Target, a bacterial nuclear transport factor 2 family protein: MKYLFLVSVMTFWFTANSQNPDKAEEKTAVENALRDYIEGWYKGDTLRMDRSLHDDLVKRIPIQDSTDLGIKMIMVPKSRMVELTGKGGGESPDAEYQIFVDDIKKDIATARVLSLEYLDYLHLVKTNEGWQIVNILFRSR

Starting binder, a 115-residue nanobody: QLQLVESGGGLVQAGGSMRLSCAASRNIARYHVGWHRQAPGKQRELVAKIYGSRTYYADSVKGRFTISRDNTKNTVYLQMNSLKVEDTAVYYCAAGENPYYPGYWGQGTQVTVSS

Predicted starting complex, target first:
């Protein structure tokens, strides 16, 4: 039983190196969509912003009610995000950011983008056009 | 609460210049600050915006208008040169902590450009 497992591991090692490009490729594809999103914003690149976003994207921005009775939620659709990207974007085109792809399951993913000015928690879906962001929970730092 | 007060509007001849000021009640260095305008019967449009070192100008005013900021005075300016009759509008200062929607608006100042 132990030696049969070792033979399977050796065979899997050769085939695993050829069989696991899908996971690395999917992680890279998700990261590329997130780069389009955050670099699109900072560089004012509306084409990158547009292709990173699913048409049904909603960005949610929680703000504190001035009465301190609860959280209000500002809802930002894709069309508004693309428009505002073209009107100035972020503070610097060379702003630093970090991308974390936290999980990928088939055609959905969860991720974070952390930049100097912003925190983004994101959900993505894989479509015929590639990975696209469908949900963002956002706040300014 | 952040308060914004516009000043500097009035009547000016076509080809002339005018400077608008937007005085804020507290420090606005980390705010997105914009000038919007609304002509009668038209939708309000963003004219210029400043955030950090970045500026934006609408195509209709690019090269004629300059937005600037003096953080020691909590004031944002709009220098308007080579004014045209179609620049006639109420000009509003707006500011926000997020880049998507201003949270605070001034009362507006009328700019009238006569031929």
């Amino acid at each position: 039983m132990k030696y049969l497992f070792l033979v399977s591991v050796m065979t899997f090692w050769f085939t695993a190196n050829s069989q696991n490009p899908d996971k690395a490729e999917e992680k890279t594809a998700v990261e590329n969509a997130l780069r389009d999103y955050i670099e699109g914003w900072y560089k004012g690149d509306t084409l990158r912003m547009d292709r990173s976003l699913h048409d049904d994207l909603v960005k949610r921005i929680p703000i504190q009610d001035s009465t301190d009775l609860g959280i209000k939620m500002i809802m930002v659709p894709k069309s508004r995000m693309v428009e505002l990207t073209g009107k100035g974007g972020g503070e610097s085109p060379d702003a630093e950011y970090q991308i974390f792809v936290d999980d990928i399951k088939k055609d959905i993913a969860t991720a974070r983008v952390l930049s100097l000015e912003y925190l983004d928690y994101l959900h993505l879906v894989k479509t015929n056009e590639g990975w696209q962001i469908v949900n963002i929970l956002f706040r300014s730092r | 609460q952040l308060q914004l007060v516009e000043s500097g509007g009035g009547l000016v001849q076509a080809g002339g210049s005018m400077r608008l000021s937007c005085a804020a009640s507290r420090n606005i260095a980390r705010y997105h600050v914009g000038w919007h305008r609304q002509a009668p019967g038209k939708q309000r449009e963003l004219v210029a915006k400043i955030y950090g070192s970045r500026t934006y100008y609408a195509d209709s005013v690019k090269g004629r208008f300059t937005i600037s900021r003096d953080n020691t005075k909590n004031t944002v300016y709009l220098q308007m040169n080579s004014l045209k009759v179609e620049d006639t509008a109420v000009y509003y200062c707006a500011a926000g902590e997020n880049p998507y929607y201003p949270g605070y608006w001034g009362q507006g100042t009328q700019v009238t450009v006569s031929s």

The site on the target combines a largely hydrophobic surface (Trp41, Ile61, Ile63, Ile74, Val76, Leu84, Tyr118, Phe138) with a polar edge formed by Gly88 to Gly90 and the acidic Glu91 and Glu117. The binder starts with its CDR3 loop on the former and CDR2 on the latter. Numbering is sequential along each chain and follows no antibody scheme. All structures and outcomes here are computed, and none is measured.

## Candidate 1

Binder Tyr56 changes to Asp, Glu97 to Asn and Tyr100 to Ile. On the target, Tyr56 rests against Lys87 and Glu97 grazes Ser140, while Tyr100 contacts Trp41, Ile61, Val76, Leu84 and Phe138 and hydrogen-bonds to Lys59.

The predicted verdict is a loss, so the starting sequence remains the working design. No reliable pose emerges. Removing two aromatic rings may cost packing, but the three effects cannot be separated.

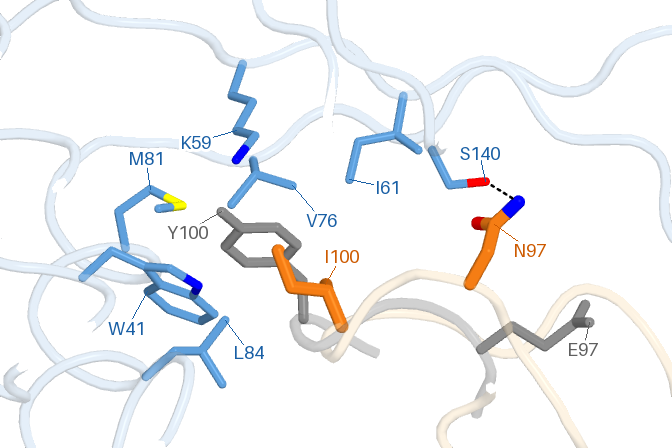
Tyr100 to Ile and Glu97 to Asn (old side chains gray, new orange), with target residues including Trp41, Leu84 and Ser140 in blue. Only one of the repeated predictions is pictured each time, with dashes for its possible hydrogen bonds; the text follows the consensus of the predictions, so the two can differ.

## Candidate 2

Tyr100 to Phe removes the hydroxyl that bonds to target Lys59 from a ring with mostly hydrophobic neighbours.

Carrying this mutation, the binder is expected to attach more firmly, and it becomes the working design. Phe100 keeps the packing contacts and adds target Met81. This pocket apparently suits a nonpolar ring well enough to offset the lost hydrogen bond.

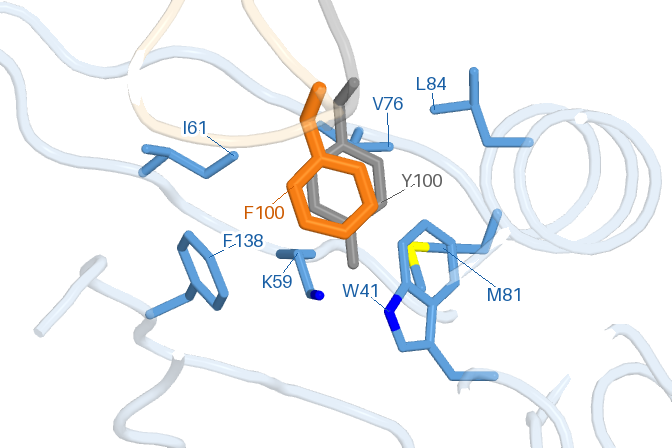
Tyr100 to Phe among target Trp41, Lys59, Met81, Leu84 and Phe138.

## Candidate 3

Asn98 to Ile replaces a polar CDR3 side chain lying against target Phe138.

The computation predicts essentially unchanged binding, and the mutation is not kept. Ile98 also reaches target Ile61, and binder Tyr101 gains a hydrogen bond to target Arg80. However, binder Glu97 loses its backbone bond to target Ser140, and Phe100 leaves target Lys59 and Ile61. Gains and losses may cancel.

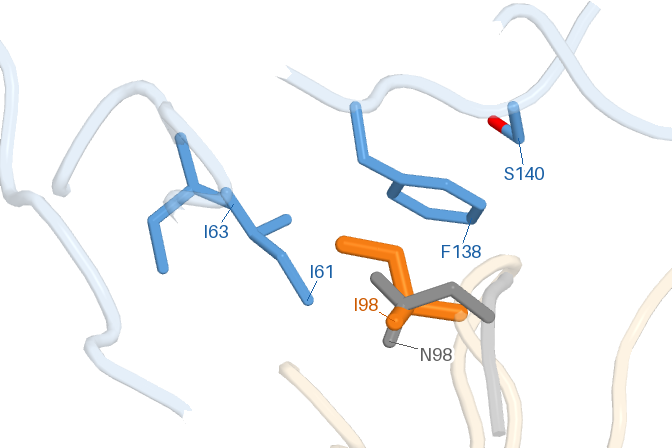
Asn98 to Ile beside target Ile61, Ile63, Phe138 and Ser140.

## Candidate 4

Pro99 to Tyr alters the CDR3 residue seated against target Trp41 and Tyr118.

Owing to this mutation, the modelled complex weakens greatly and has no dependable pose. Proline restricts the backbone and may hold the loop in shape, whereas tyrosine is more flexible and perhaps too bulky. Pro99 stays.

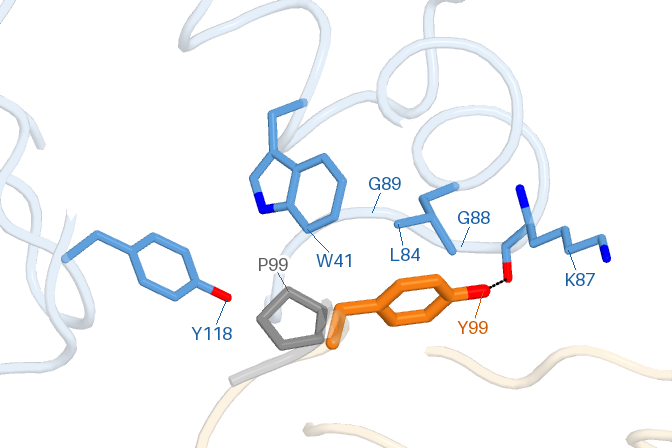
Pro99 to Tyr near target Trp41, Leu84 and Tyr118.

## Candidate 5

Binder Arg30 changes to Asp, His32 to Tyr and Tyr101 to Met. In CDR1, Arg30 lightly touches target Arg141, and His32 skims target Gly89 and Tyr118. Tyr101 lies on target Ile63 and Ile74.

Predicted binding moves sharply downward, and the candidate is dropped. Its placement is uncertain, so contacts cannot identify the cause.

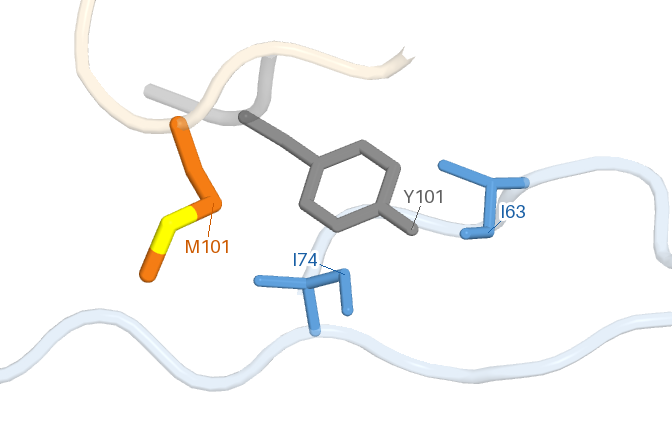
Tyr101 to Met, laid onto the earlier design's pose, with target Ile63 and Ile74.

## Candidate 6

In CDR2, Tyr51 changes to Trp, Gly52 to Lys and Tyr56 to Phe. Tyr51 contacts target Gly90 and Glu91 and hydrogen-bonds to Glu117. Gly52 just reaches target Glu91, and Tyr56 meets target Lys87.

This binder is predicted to be far looser than the working design and is discarded. No trustworthy pose results. Losing the Tyr51 hydroxyl and crowding the target loop are both possible causes.

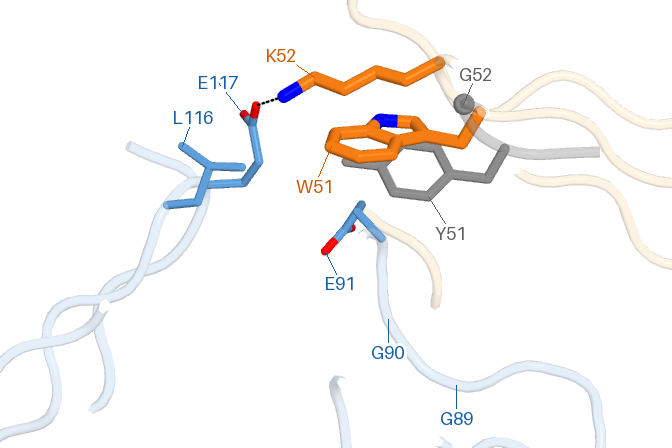
Tyr51 to Trp and Gly52 to Lys near target Gly90, Glu91 and Glu117.

## Candidate 7

Gly52 to Ser adds a small polar side chain where the binder only brushes target Glu91.

The computed verdict is neutral, and Gly52 is retained. Ser52 packs against that glutamate and hydrogen-bonds to it, which may merely repay the cost of displacing water.

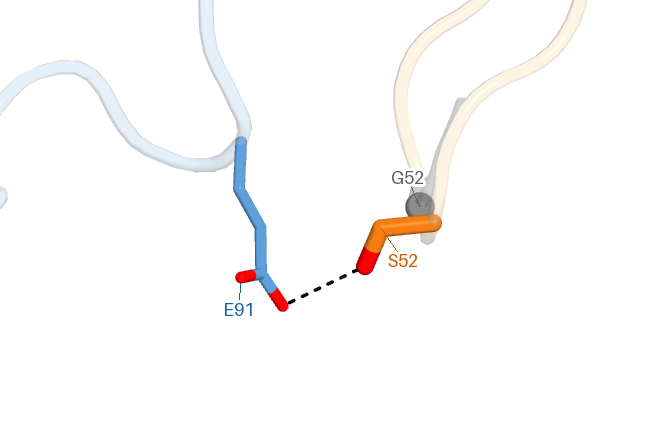
Gly52 to Ser beside target Glu91.

## Candidate 8

Binder Tyr51 changes to Val, Arg54 to Thr and Pro99 to Leu. Tyr51 bonds to target Glu117, Arg54 bonds to the target backbone at Tyr42, Gly88 and Gly90, and Pro99 meets target Trp41 and Tyr118.

With these mutations, the binder is expected to attach much less firmly, and none is kept. The pose is unresolved, but CDR2 hydrogen bonds and CDR3 shape may both suffer.

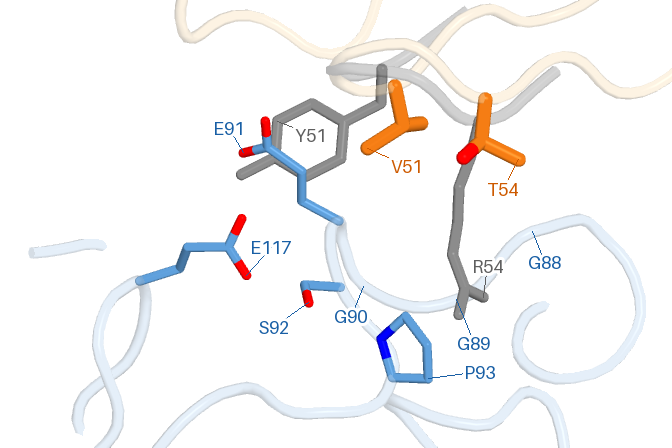
Arg54 to Thr and Tyr51 to Val, laid onto the earlier design's pose, near target Gly88, Gly90, Glu91 and Glu117.

## Candidate 9

In CDR3, Glu97 changes to Val, Pro99 to Tyr and Phe100 to Val. The Glu97 backbone bonds to target Ser140, Pro99 adjoins target Trp41 and Tyr118, and Phe100 fills the hydrophobic pocket.

The computation predicts much weaker binding, with no settled pose, and the working design stands. Pro99 to Tyr is damaging alone and could suffice, although valine may also underfill the pocket.

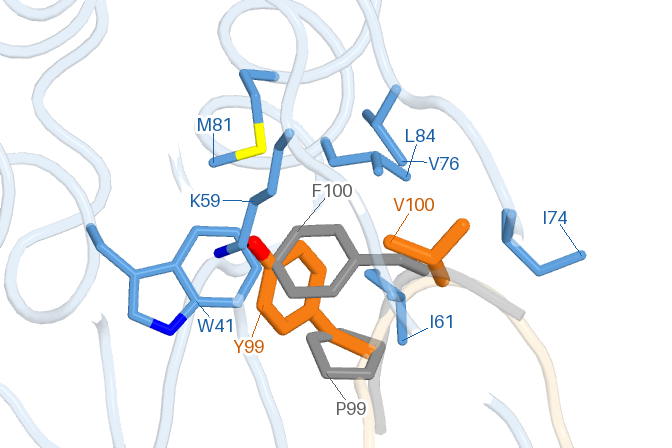
Phe100 to Val and Pro99 to Tyr among target Trp41, Ile61, Val76 and Leu84.

## Candidate 10

Binder Arg54 changes to Thr, Phe100 to Met and Tyr101 to Trp. On the target, the original residues respectively engage the backbone around Gly90, the pocket by Trp41, and Ile63 with Ile74.

With these changes the modelled complex weakens severely, and they are set aside. No convincing pose is available to show which matters most.

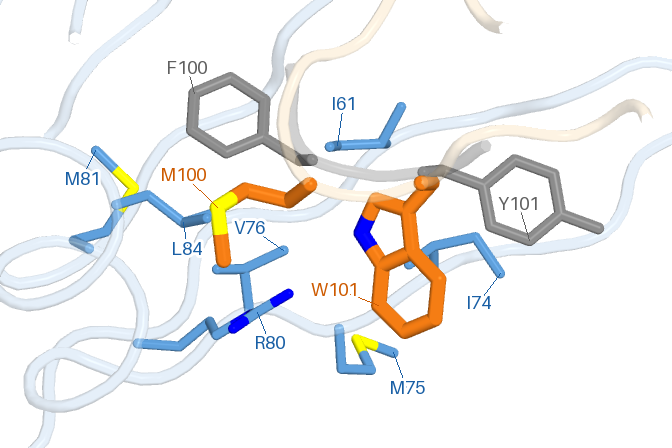
Phe100 to Met and Tyr101 to Trp, laid onto the earlier design's pose, near target Ile61, Ile74, Val76 and Leu84.

## Candidate 11

Pro99 to Phe replaces the compact ring touching target Trp41 and Tyr118 with an aromatic one.

The predicted direction of binding is steeply downward, without a credible pose, and Pro99 stays. Because Phe fares like Tyr, bulk or lost backbone rigidity is a likelier problem than the hydroxyl.

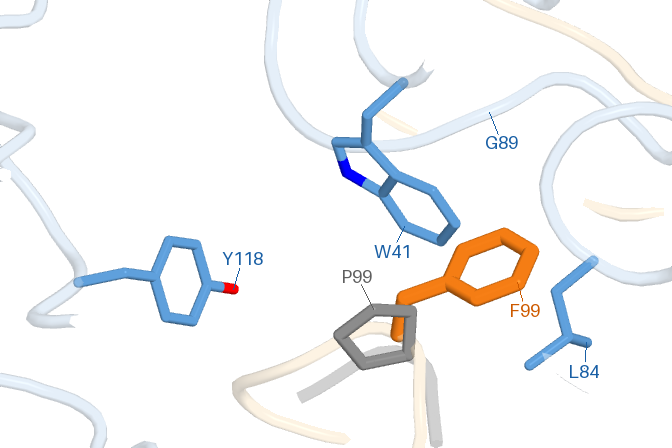
Pro99 to Phe near target Trp41, Leu84, Gly89 and Tyr118.

## Candidate 12

Binder Arg54 changes to Asn, Glu97 to Arg and Asn98 to Ile. Arg54 bonds to the target backbone at Tyr42, Gly88 and Gly90, the Glu97 backbone bonds to target Ser140, and Asn98 touches target Phe138.

This binder is predicted to be far tighter than the working design and replaces it. The pose shifts. Asn54 keeps the bonds to target Gly88 and Gly90, Arg97 forms a salt bridge with target Glu117, and Ile98 covers target Ile61, Ile63 and Phe138. Binder His32 gains a hydrogen bond to target Tyr118, while Phe100 trades target Lys59 and Ile61 for Lys87 and Gly88.

Reversing a charge beside the acidic edge plausibly helps, but the gain belongs to the combination. Only Asn98 to Ile has been assessed alone, and there it is neutral.

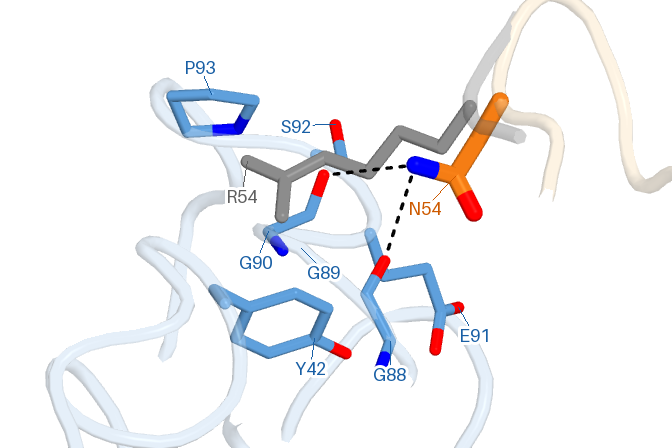
Arg54 to Asn beside target Tyr42, Gly88, Gly90 and Glu91.

## Candidate 13

In CDR3, Pro99 changes to Met, Phe100 to Trp and Gly103 to His. On the target, Pro99 contacts Trp41 and Tyr118, Phe100 contacts Trp41, Leu84, Lys87 and Gly88, and Gly103 grazes Asp65.

The predicted verdict is a large loss, with no secure pose, and the candidate is dropped. This fits the other Pro99 replacements, though all three larger residues could contribute.

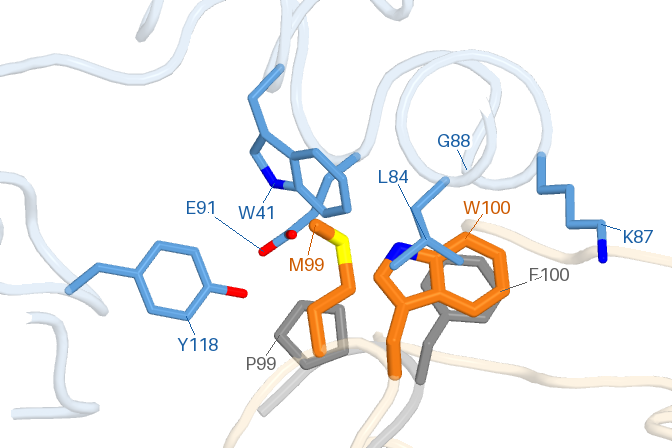
Phe100 to Trp and Pro99 to Met, laid onto the earlier design's pose, near target Trp41, Leu84 and Tyr118.

## Candidate 14

His32 to Asp changes the CDR1 residue that now hydrogen-bonds to target Tyr118.

Carrying Asp32, the binder is expected to attach far less firmly, so His32 stays. The variant cannot be placed reliably. The shorter, negative side chain may lose that bond and be repelled by target Glu91.

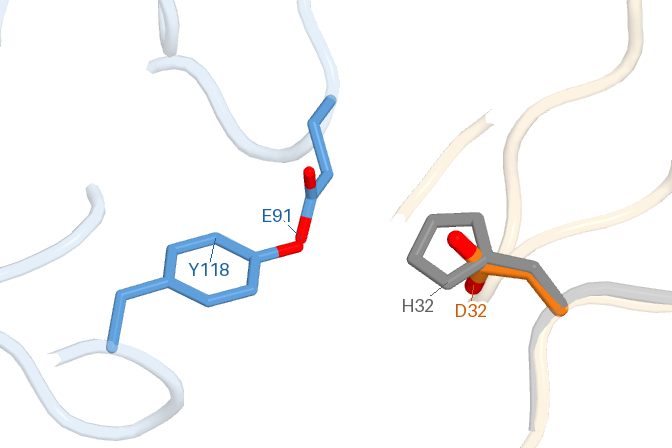
His32 to Asp with target Glu91 and Tyr118.

## Candidate 15

Phe100 to Tyr restores the hydroxyl on the binder ring now lying against target Trp41, Leu84, Lys87 and Gly88.

The computation predicts much weaker binding and yields no clear pose, so Phe100 stays. The preference matches candidate 2, and in the shifted arrangement the hydroxyl may lack room or a partner.

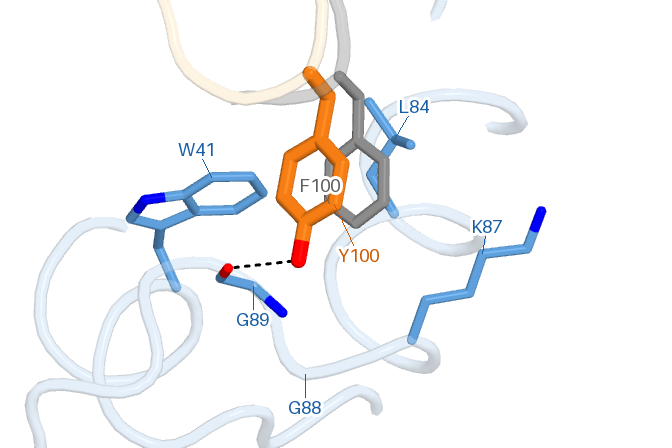
Phe100 to Tyr among target Trp41, Leu84, Lys87 and Gly88.

## Final design and target preferences

The best design is candidate 12, which carries Arg54 to Asn, Glu97 to Arg, Asn98 to Ile and Tyr100 to Phe. Its predicted binding is far better than that of the start, with moderate confidence in the modelled interface.

Final sequence: QLQLVESGGGLVQAGGSMRLSCAASRNIARYHVGWHRQAPGKQRELVAKIYGSNTYYADSVKGRFTISRDNTKNTVYLQMNSLKVEDTAVYYCAAGRIPFYPGYWGQGTQVTVSS

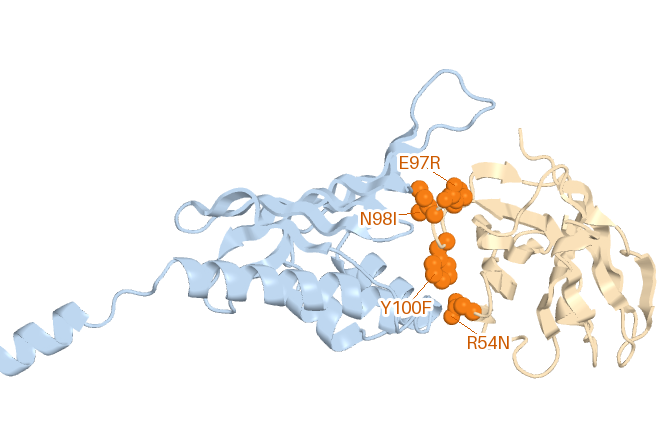
The whole final complex, with the target pale blue, the binder pale orange and side chains that differ from the start as orange spheres.

The predictions favor a CDR3 that covers the target's hydrophobic surface with aliphatic Ile98, compact Pro99 and aromatic Phe100 and Tyr101. Single mutations support Pro99 and Phe100 most directly.

At the polar edge, they favor hydrogen-bonding and positive side chains. Binder Arg30 and Arg97 form salt bridges with target Glu117, to which binder Tyr51 also bonds. His32 bonds to target Tyr118 and Asn54 to the target's glycine backbone, while Tyr56 rests on target Lys87.

The predictions argue against bulky replacements for Pro99, a hydroxyl on the ring at position 100 and aspartate at position 32. An added contact alone, as with Ser52, need not improve predicted binding.